Antibody recognition of a bacterial YCII-related domain

An arginine projects from a helix of this bacterial YCII-related domain-containing protein, offering a charged tip and a long aliphatic stem to the antibody Fv modelled against it. Nearby lie an aspartate, a pair of helical glycines and a loop tryptophan.

Target: MTRPTFLYVLRLAANLQQDSAWTDRERGLVGAHFQYLKAATEAGQVLLAGRTNEPLDKTFGLVIFEADDESAARRFMEGDPAVKAGVMLATLHPYAVALKR

Starting Fv: VH: QVQLVESGPGLVQPSQSLSITCTVSGFSLTDLRIHWVRQSPGKGLEWLGVIYVKGLQDYNAAFISRLSITKDNSKSQVFFKMNSLQPNDTAVYYCDRTYNDKGGSNYWGQGTLVTVSA VL: DVLMTQSPLSLPVSLGDQASISCRSSQTGQNYGYLDYLEWYLQKPGQSPKLLIYKISNRAYGVPDRFSGSGSGTDFTLKISRVEAEDLGVYYCFQDSIEFATFGGGTKLEIK

Here is the predicted structure of the unmutated complex.
Amino acid sequence: MTRPTFLYVLRLAANLQQDSAWTDRERGLVGAHFQYLKAATEAGQVLLAGRTNEPLDKTFGLVIFEADDESAARRFMEGDPAVKAGVMLATLHPYAVALKR
Amino acid sequence: QVQLVESGPGLVQPSQSLSITCTVSGFSLTDLRIHWVRQSPGKGLEWLGVIYVKGLQDYNAAFISRLSITKDNSKSQVFFKMNSLQPNDTAVYYCDRTYNDKGGSNYWGQGTLVTVSA
Amino acid sequence: DVLMTQSPLSLPVSLGDQASISCRSSQTGQNYGYLDYLEWYLQKPGQSPKLLIYKISNRAYGVPDRFSGSGSGTDFTLKISRVEAEDLGVYYCFQDSIEFATFGGGTKLEIK
């Protein structure tokens, strides 16, 4: 039995869509974000995490994951260090996996 | 004036732990991340890990099981600990402050030689 | 596991020559796009490495304009327009991406 699947979509905060706006603080928060998702992927909660190969003002990320319900899914999304710190803006979506390898 | 100074044991016995302290001045550890790099005799540079301004660490996968990087911002010190040393861990160990985004300056310590006896 | 491959391993030159050093990553750091921190360092004998180029193409403070960096994706180049004696030593590329960080194997620039 699998838990319900969700998707959250990530975009950089508007003020961070230019390289010149970045400091080590934001770099470290994106690092924490990567480690958060890596740990959740290794634990089996995240099914897929990735981002588009696009410039800062167009790039977006996708996190496909399982949670018991929407409330749990929102807590997971809001626990993402990049979302919590406002470096990335996220929207949460119930999701159906139609095909995967 | 920005300065980084590594202080380490010089000689380490096989299977022992290595502890190196990087003492920094001229900048705050709350502003810039610190990398650790080593260079074995006759070989190139090898990245070991980084500690970010908020204390998050990231490590070279080959070392993650035996490497710990921590810091004390109030003492301006970064601490490098590596367990289970073997002779092929003999190297000069560096701490390195990344460039700042405003000026493109980066600074390395002079390095400290660590020899693991055969 | 990401590899940074530098070529050539040794680059003999005459003073005044142009020099070109190549670095190739086995995996693109451009997945983060905005955090693709490709750097070039020079290490002279008995010295710590010195930063030459950061963020692919920006010269570090005090670095002469005969040094230039370029590239994208997995392929990066350092060029020296007119080699001077102070430029001799070992050059390293370093990719510092969120997903990975690694040095190239080095290129020794030496007098032929």
């Amino acid at each position: 039995m699998t838990r319900p699947t969700f998707l959250y979509v990530l975009r950089l905060a508007a003020n961070l869509q230019q390289d010149s706006a970045w400091t080590d603080r934001e770099r470290g928060l994106v690092g924490a974000h990567f480690q958060y998702l890596k740990a959740a992927t290794e634990a089996g909660q995240v099914l897929l995490a990735g981002r588009t190969n696009e410039p800062l003002d167009k790039t977006f990320g996708l996190v496909i994951f399982e949670a018991d319900d929407e409330s749990a899914a929102r807590r997971f999304m809001e626990g993402d260090p990049a979302v919590k710190a406002g470096v990335m803006l996220a929207t949460l979506h119930p999701y159906a996996v139609a095909l995967k390898r | 004036q920005v300065q980084l100074v590594e202080s380490g044991p010089g000689l380490v016995q096989p299977s022992q732990s290595l502890s190196i302290t990087c003492t920094v001045s001229g900048f705050s550890l709350t502003d810039l991340r610190i990398h650790w790099v080593r260079q074995s005799p006759g070989k190139g540079l090898e990245w070991l890990g980084v500690i970010y301004v908020k204390g998050l660490q990231d490590y070279n996968a080959a070392f993650i099981s035996r490497l710990s990087i921590t810091k004390d911002n109030s003492k301006s010190q970064v601490f490098f600990k590596m367990n289970s040393l073997q002779p092929n861990d003999t190297a000069v160990y560096y701490c390195d402050r990344t460039y700042n985004d405003k000026g493109g300056s980066n600074y390395w310590g002079q390095g400290t030689l660590v020899t693991v006896s055969a | 596991d990401v590899l940074m491959t530098q070529s050539p391993l040794s680059l003999p030159v005459s003073l005044g020559d142009q020099a070109s050093i190549s670095c190739r990553s086995s995996q693109t750091g451009q997945n983060y796009g905005y955090l693709d921190y490709l750097e070039w360092y020079l290490q002279k004998p008995g010295q710590s490495p010195k930063l030459l180029i950061y963020k692919i193409s920006n010269r570090a403070y005090g670095v002469p304009d005969r040094f230039s960096g370029s590239g994208s994706g997995t392929d990066f180049t350092l060029k020296i327009s007119r080699v001077e004696a102070e430029d001799l030593g070992v050059y390293y590329c370093f990719q510092d991406s969120i997903e990975f960080a690694t040095f190239g194997g080095g290129t020794k620039l030496e007098i032929k």

All structures and binding changes here are computed predictions, not measurements. Antibody residues carry H: or L: for the heavy or light chain and are numbered sequentially along each, while target residues have no prefix. Each mutant is compared with the parent, the best design up to that point.

1. H:Leu32, in CDR-H1, only grazes target Asp24 and is changed to Phe. The predicted annotation for this mutation is affinity-reducing. The mutant cannot be placed reliably on the target, so its contacts offer no explanation. A rigid ring may simply fit this loop less well than leucine.

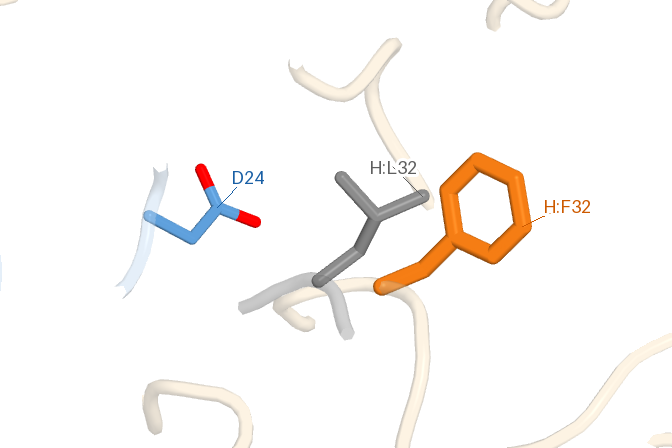
H:Leu32 to Phe beside Asp24, with the old side chain in gray, the new one in orange and the target in blue. In every panel, a dashed line is a polar contact in that particular model; only those that persist from model to model count as bonds in the text.

2. The mutation is H:Arg33 to Leu. This CDR-H1 arginine lies against Asp24, forming a salt bridge and a backbone hydrogen bond with it, although it is also near the like charge of Arg27. The mutant complex is predicted to be looser than the parent's. No dependable binding geometry emerges. Leucine cannot pair with a carboxylate, which suggests that the attraction to Asp24 outweighs any repulsion from Arg27.

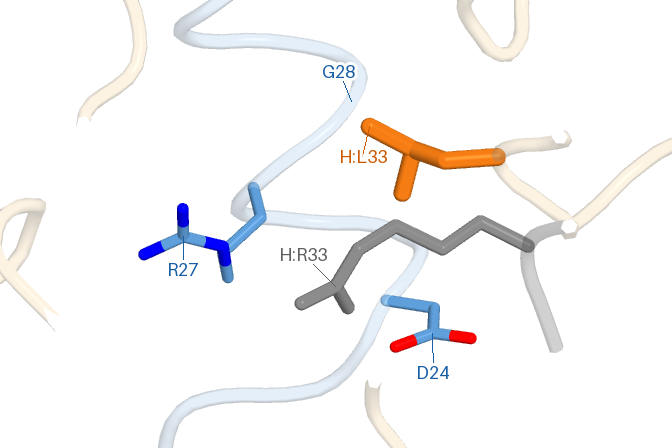
H:Arg33 to Leu, with Asp24, Arg27 and Gly28.

3. L:Tyr34, in CDR-L1, rests against the hydrophobic side chains of Leu12, Trp22 and Leu56, and is changed to Leu. On this prediction, the mutation would make binding much weaker. The position of the antibody again becomes uncertain. Leucine is hydrophobic but shorter than tyrosine, and in this parent it may cover too little of the patch.

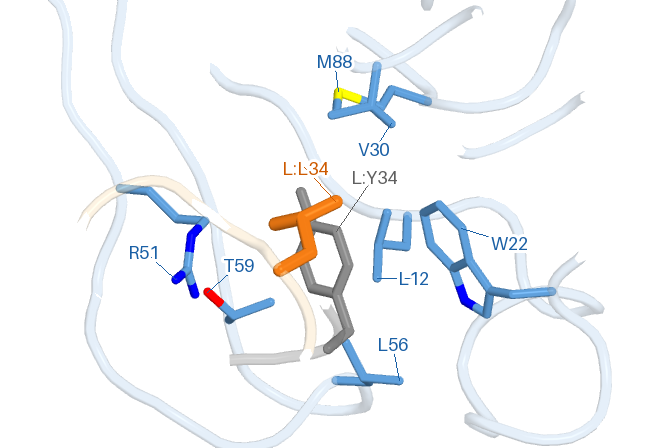
L:Tyr34 to Leu, with target residues including Leu12, Trp22 and Leu56.

4. The mutation is H:Val53 to Pro, at a CDR-H2 position that contacts Asp24. Its computed annotation is affinity-enhancing, and the mutant becomes the parent. Proline touches both Asp24 and Arg25. Elsewhere, H:Leu56 reaches Gly28 and L:Leu35 gains a backbone hydrogen bond to Arg27. The compact ring restricts the backbone and may hold the loop in a shape that suits the helix.

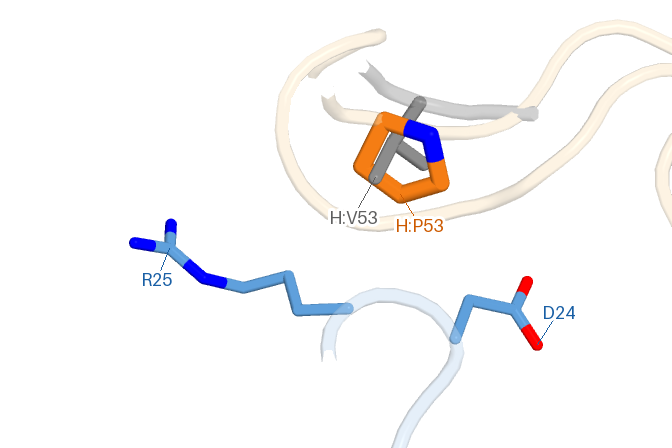
H:Val53 to Pro, with Asp24 and Arg25.

5. H:Tyr52, in CDR-H2, lies over Arg27 and Gly28 and is changed to Trp. The modelled complex is likely no different in stability from the parent's, so tyrosine stays. The indole keeps both contacts and adds Asp24, but H:Arg33 loses its packing with Arg27 and H:Leu56 leaves Gly28. The larger ring seems to gain surface at its neighbors' expense.

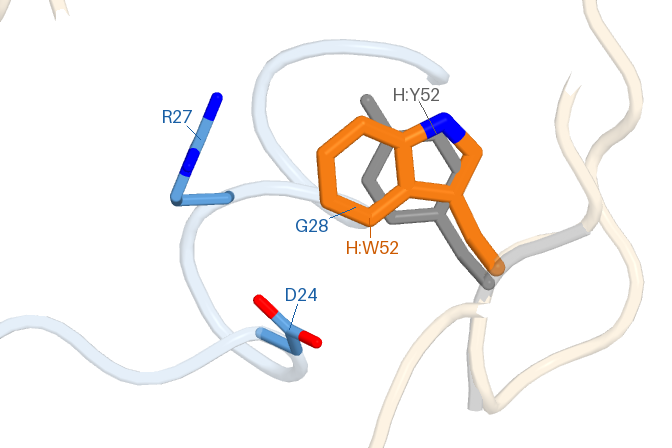
H:Tyr52 to Trp, with Asp24, Arg27 and Gly28.

6. The mutation is L:Glu99 to Trp, in CDR-L3. The glutamate touches Phe34 in this parent, without the salt bridge to Arg51 seen in the starting model. On this prediction, binding would be essentially unchanged, and the mutation is not kept. Tryptophan also meets Phe34. L:Tyr34 gains Val30 and Met88, while L:Leu35 loses its hydrogen bond to Arg27. An aromatic partner for Phe34 apparently offers no net advantage.

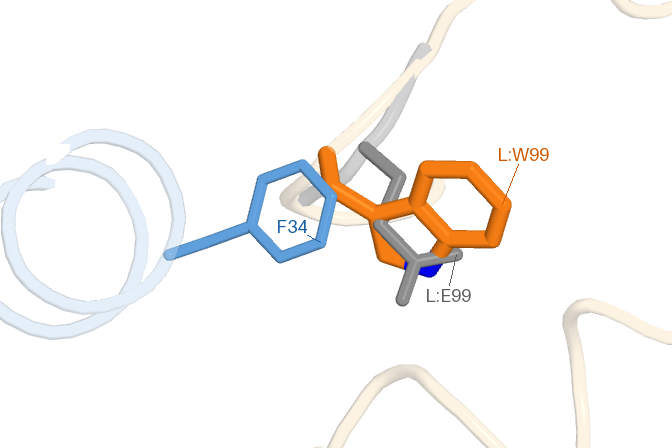
L:Glu99 to Trp, beside Phe34.

7. L:Tyr34, which contacts Leu56 in the present parent, is changed to Arg. The predicted annotation is affinity-neutral, and tyrosine is retained. Arginine lies along Trp22 and Leu56 and forms a salt bridge with Asp19, while the hydrogen bond from L:Leu35 to Arg27 disappears. Its long stem may replace some of the ring's surface, with its charge accommodated at the edge of the patch.

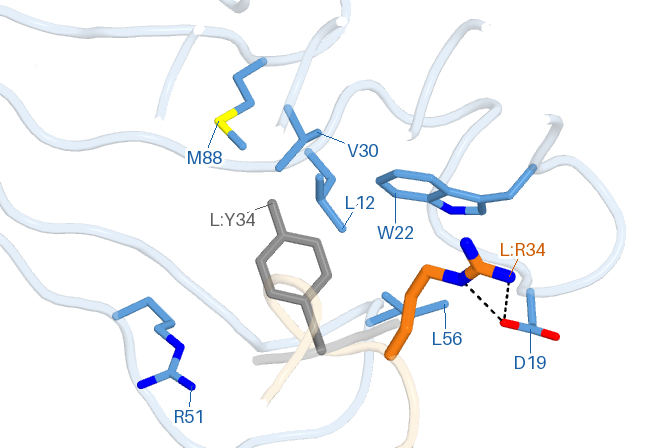
L:Tyr34 to Arg, with target residues including Asp19, Trp22 and Leu56.

8. Two mutations are combined, H:Lys54 to Leu and L:Leu35 to Phe. The CDR-H2 lysine sits near the like charge of Arg25, and the CDR-L1 leucine touches Trp22 and makes the backbone hydrogen bond to Arg27. The complex bearing both is predicted to be tighter, and this mutant becomes the parent. H:Leu54 settles against Arg25 and Leu29, while L:Phe35 spans Asp19, Trp22 and Leu56 without that hydrogen bond. Relief of charge repulsion and broader hydrophobic coverage are both plausible causes, but their contributions cannot be separated.

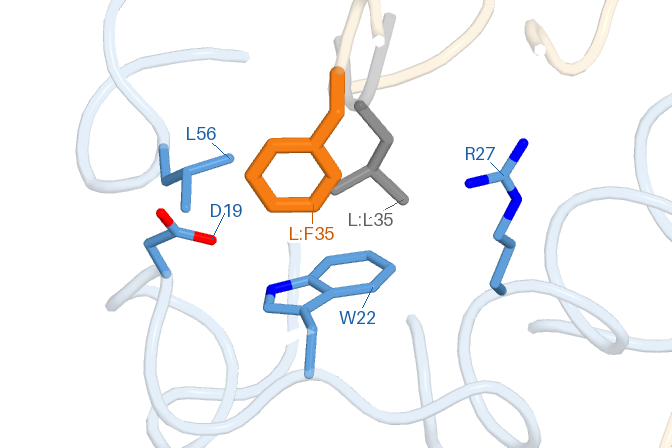
L:Leu35 to Phe, with Asp19, Trp22, Arg27 and Leu56.

9. L:Ser97, in CDR-L3, makes marginal contact with Arg27 and is changed to Trp. On this prediction, the mutation would weaken binding. The indole finds no lasting partner on the target, and H:Leu56 loses Gly28. Although tryptophan can stack with arginine, here its bulk probably disturbs the fit without supplying such an interaction.

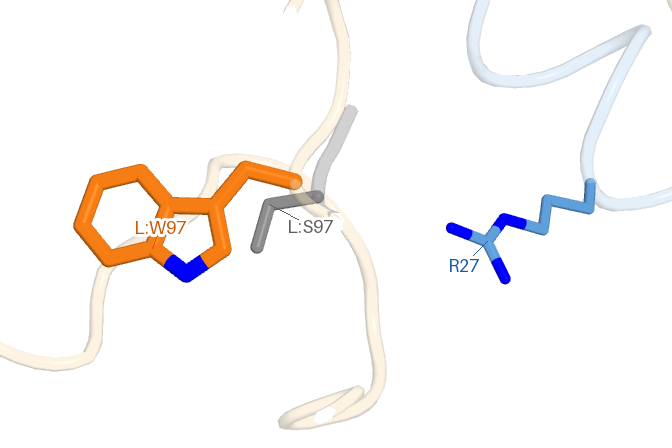
L:Ser97 to Trp, near Arg27.

10. This mutant combines H:Leu56 to Phe with L:Tyr34 to Leu. The CDR-H2 leucine covers Gly28, Gly31, Ala32 and Gln35, and the tyrosine now touches Leu12, Val30, Arg51, Leu56 and Met88. The pair is predicted to be affinity-neutral, and neither mutation is kept. H:Phe56 covers the same stretch of helix, although H:Gln57 loses its backbone hydrogen bond to Gln35. L:Leu34 contacts Leu12, Trp22, Val30 and Arg51.

The contrast with mutant 3 shows that context matters. The adjacent L:Phe35 may now share the work of covering the patch, or H:Phe56 may offset a loss.

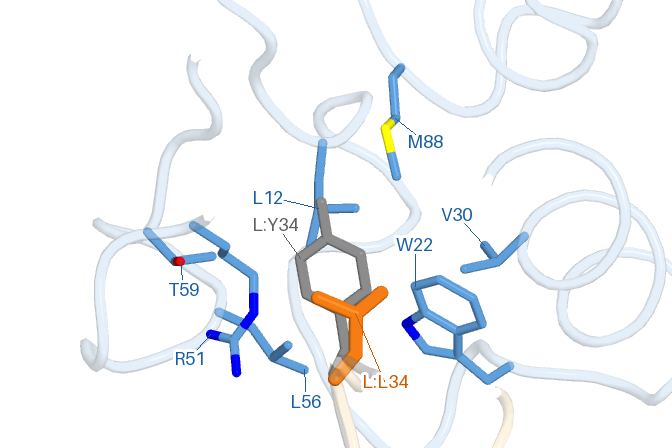
L:Tyr34 to Leu, with target residues including Leu12, Trp22, Val30 and Arg51.

11. H:Tyr52 to Trp is made in the current parent, where the tyrosine still lies over Arg27 and Gly28. The complex is expected to be about as tight as the parent's, and tyrosine stays. As in mutant 5, the indole adds Asp24 while H:Leu56 loses Gly28. Either aromatic ring appears adequate over the flat surface left by this glycine.

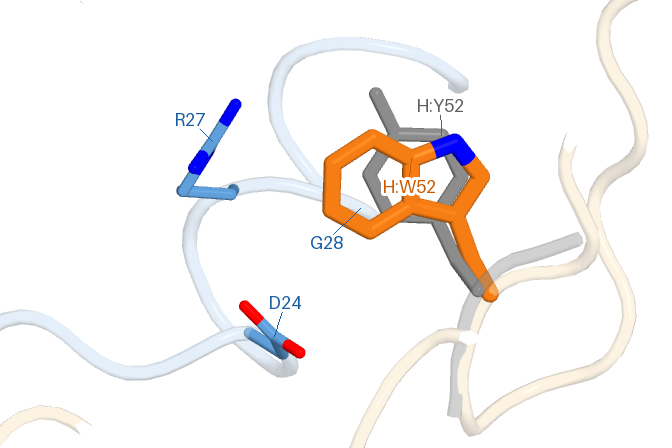
H:Tyr52 to Trp, shown against Asp24, Arg27 and Gly28.

12. The mutations are H:Pro53 to Lys and H:Asp101 to Leu. The proline contacts Asp24 and Arg25, while the CDR-H3 aspartate just brushes Trp22. On this prediction, the pair would make binding weaker.

The antibody shifts, leaving H:Lys53 against Gly28. H:Leu101 meets Thr23, Asp24 and Arg27, with a backbone hydrogen bond to Asp24. H:Leu32 also reaches Asp24, H:Asp58 pairs with Lys38, and H:Tyr99 hydrogen-bonds to Arg27. However, H:Arg33 loses its hold on Asp24, salt bridge included. The new contacts seem a poor exchange for that anchor, though neither mutation can be blamed alone.

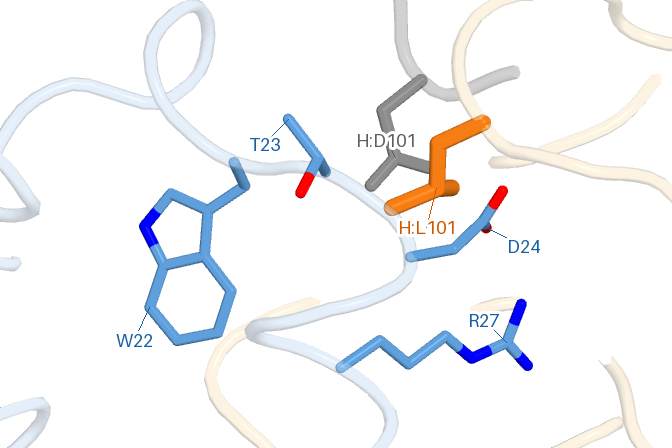
H:Asp101 to Leu, with Trp22, Thr23, Asp24 and Arg27.

13. H:Arg33, which pairs with Asp24 and also lies against Arg27, is changed to Pro. The computed annotation is strongly affinity-reducing. No trustworthy arrangement of the complex is found. Like leucine, proline removes the positive charge. It also lacks a backbone NH and may distort CDR-H1, which could account for the larger penalty.

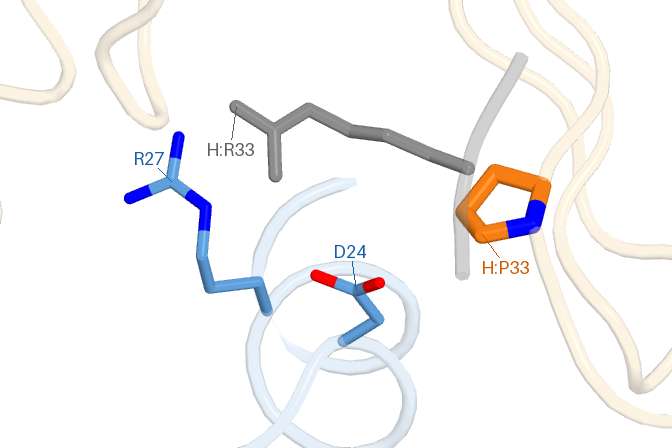
H:Arg33 to Pro, with Asp24 and Arg27.

14. This mutant combines H:Lys102 to Gln with L:Tyr34 to Gln. The CDR-H3 lysine has no persistent target contact, whereas the tyrosine touches Leu12, Val30, Arg51, Leu56 and Met88. The complex is predicted to be far looser than the parent's. Neither glutamine engages the target. H:Leu56 leaves Gly28 and Gly31, although H:Asp58 gains a hydrogen bond to Gln35 and L:Tyr32 contacts Arg51. A polar amide is probably a poor match for the hydrophobic patch, but an effect of the heavy-chain mutation cannot be excluded.

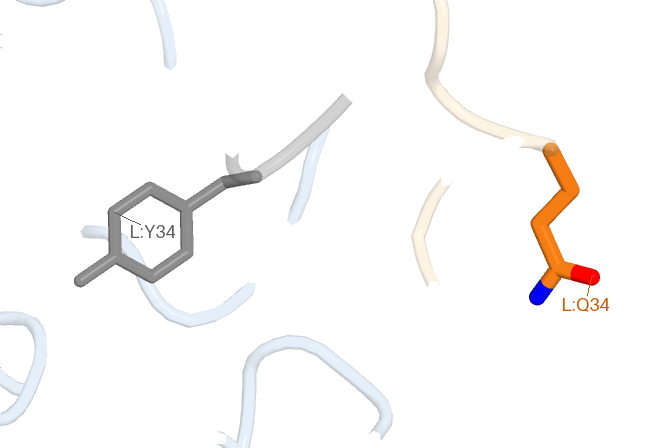
L:Tyr34 to Gln, with the old binder superposed on the new pose and no target residue near enough to draw.

15. H:Pro53, set against Asp24 and Arg25, is changed to Leu. On this prediction, the mutation would make binding much weaker. Leucine lies farther along the helix, at Gly28 and Leu29, and H:Tyr52 trades Arg27 for Gly31 and Gln35. H:Leu32 reaches Asp24, but H:Arg33 no longer lies snugly against it, and H:Leu56 loses Gly28. Together with the valine and lysine variants, this suggests that the position suits a compact residue and that longer side chains displace the loop.

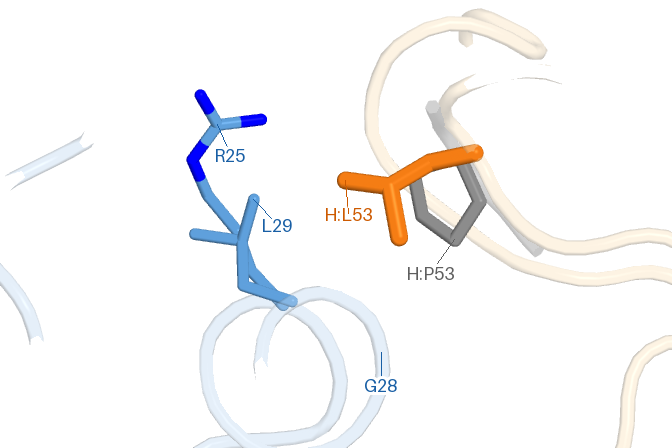
H:Pro53 to Leu, with the old binder superposed on the new pose, beside Arg25, Gly28 and Leu29.

16. L:Glu99, still touching Phe34, is changed to Ile. The predicted annotation is affinity-neutral, and glutamate stays. Isoleucine keeps the contact, but L:Ile98 loses Gly31 and Phe34, and H:Leu56 loses Gly28. Since acidic, aromatic and branched side chains fare alike, this position appears to have little chemical preference.

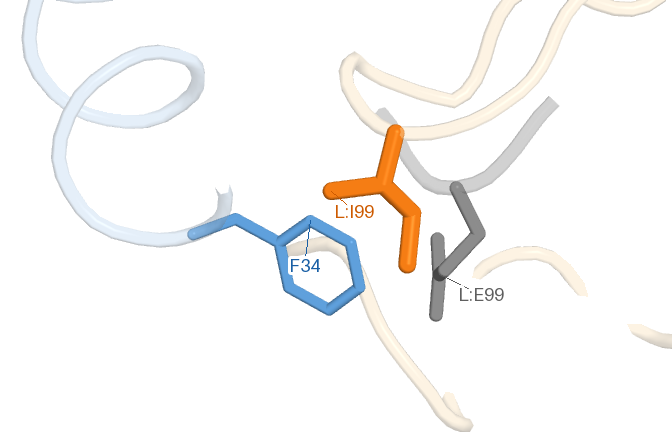
L:Glu99 to Ile, beside Phe34.

17. The mutation is L:Asp36 to Thr, at a CDR-L1 position with no sustained target contact. The mutant complex is predicted to be tighter than the parent's, and the mutation is kept. Threonine does not engage the target either, but H:Tyr99 gains a hydrogen bond to Arg27, and L:Tyr32 settles against Gly50 and Arg51. The effect seems indirect. Removing the charge or adding a branched side chain may adjust the loop, although the contacts do not reveal how.

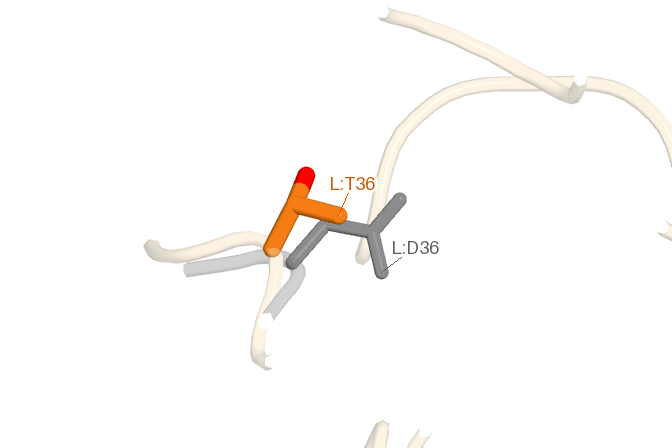
L:Asp36 to Thr, with no target residue near enough to draw.

The best design overall is mutant 17, which carries H:Val53 to Pro, H:Lys54 to Leu, L:Leu35 to Phe and L:Asp36 to Thr. It is predicted to bind far better than the starting Fv, and its interface is modelled with confidence.

Final Fv: VH: QVQLVESGPGLVQPSQSLSITCTVSGFSLTDLRIHWVRQSPGKGLEWLGVIYPLGLQDYNAAFISRLSITKDNSKSQVFFKMNSLQPNDTAVYYCDRTYNDKGGSNYWGQGTLVTVSA VL: DVLMTQSPLSLPVSLGDQASISCRSSQTGQNYGYFTYLEWYLQKPGQSPKLLIYKISNRAYGVPDRFSGSGSGTDFTLKISRVEAEDLGVYYCFQDSIEFATFGGGTKLEIK

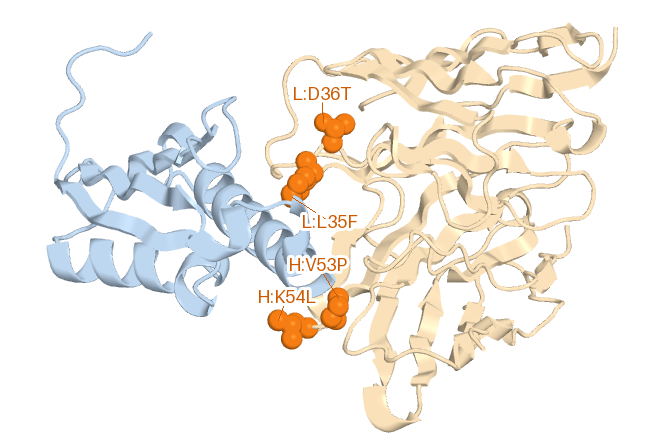
The final complex, with the target in pale blue, the binder in pale orange and side chains that differ from the start as orange spheres.

Along the target's helix, the predictions favor arginine at H:33 to pair with Asp24, an aromatic ring at H:52, and compact proline at H:53. Hydrophobic residues at H:54 and H:56 cover Leu29 and the surface formed by Gly28, Gly31 and Ala32. Target Arg27 is met by a salt bridge from L:Asp96, a hydrogen bond from H:Tyr99 and the ring of L:Tyr37, although these positions remain untested by mutation.

Over the patch around Leu12, Trp22 and Leu56, the predictions favor broad coverage by L:Tyr34 and L:Phe35, with threonine beside them at L:36. The support for L:Phe35 and H:Leu54 is joint. Arginine can stand in at L:34, leucine is tolerated in only one of its two settings, and L:99 accepts varied chemistry. The changes to avoid, on these predictions, are loss of the arginine at H:33, long side chains at H:53, bulky rings at H:32 or L:97, and probably glutamine at L:34.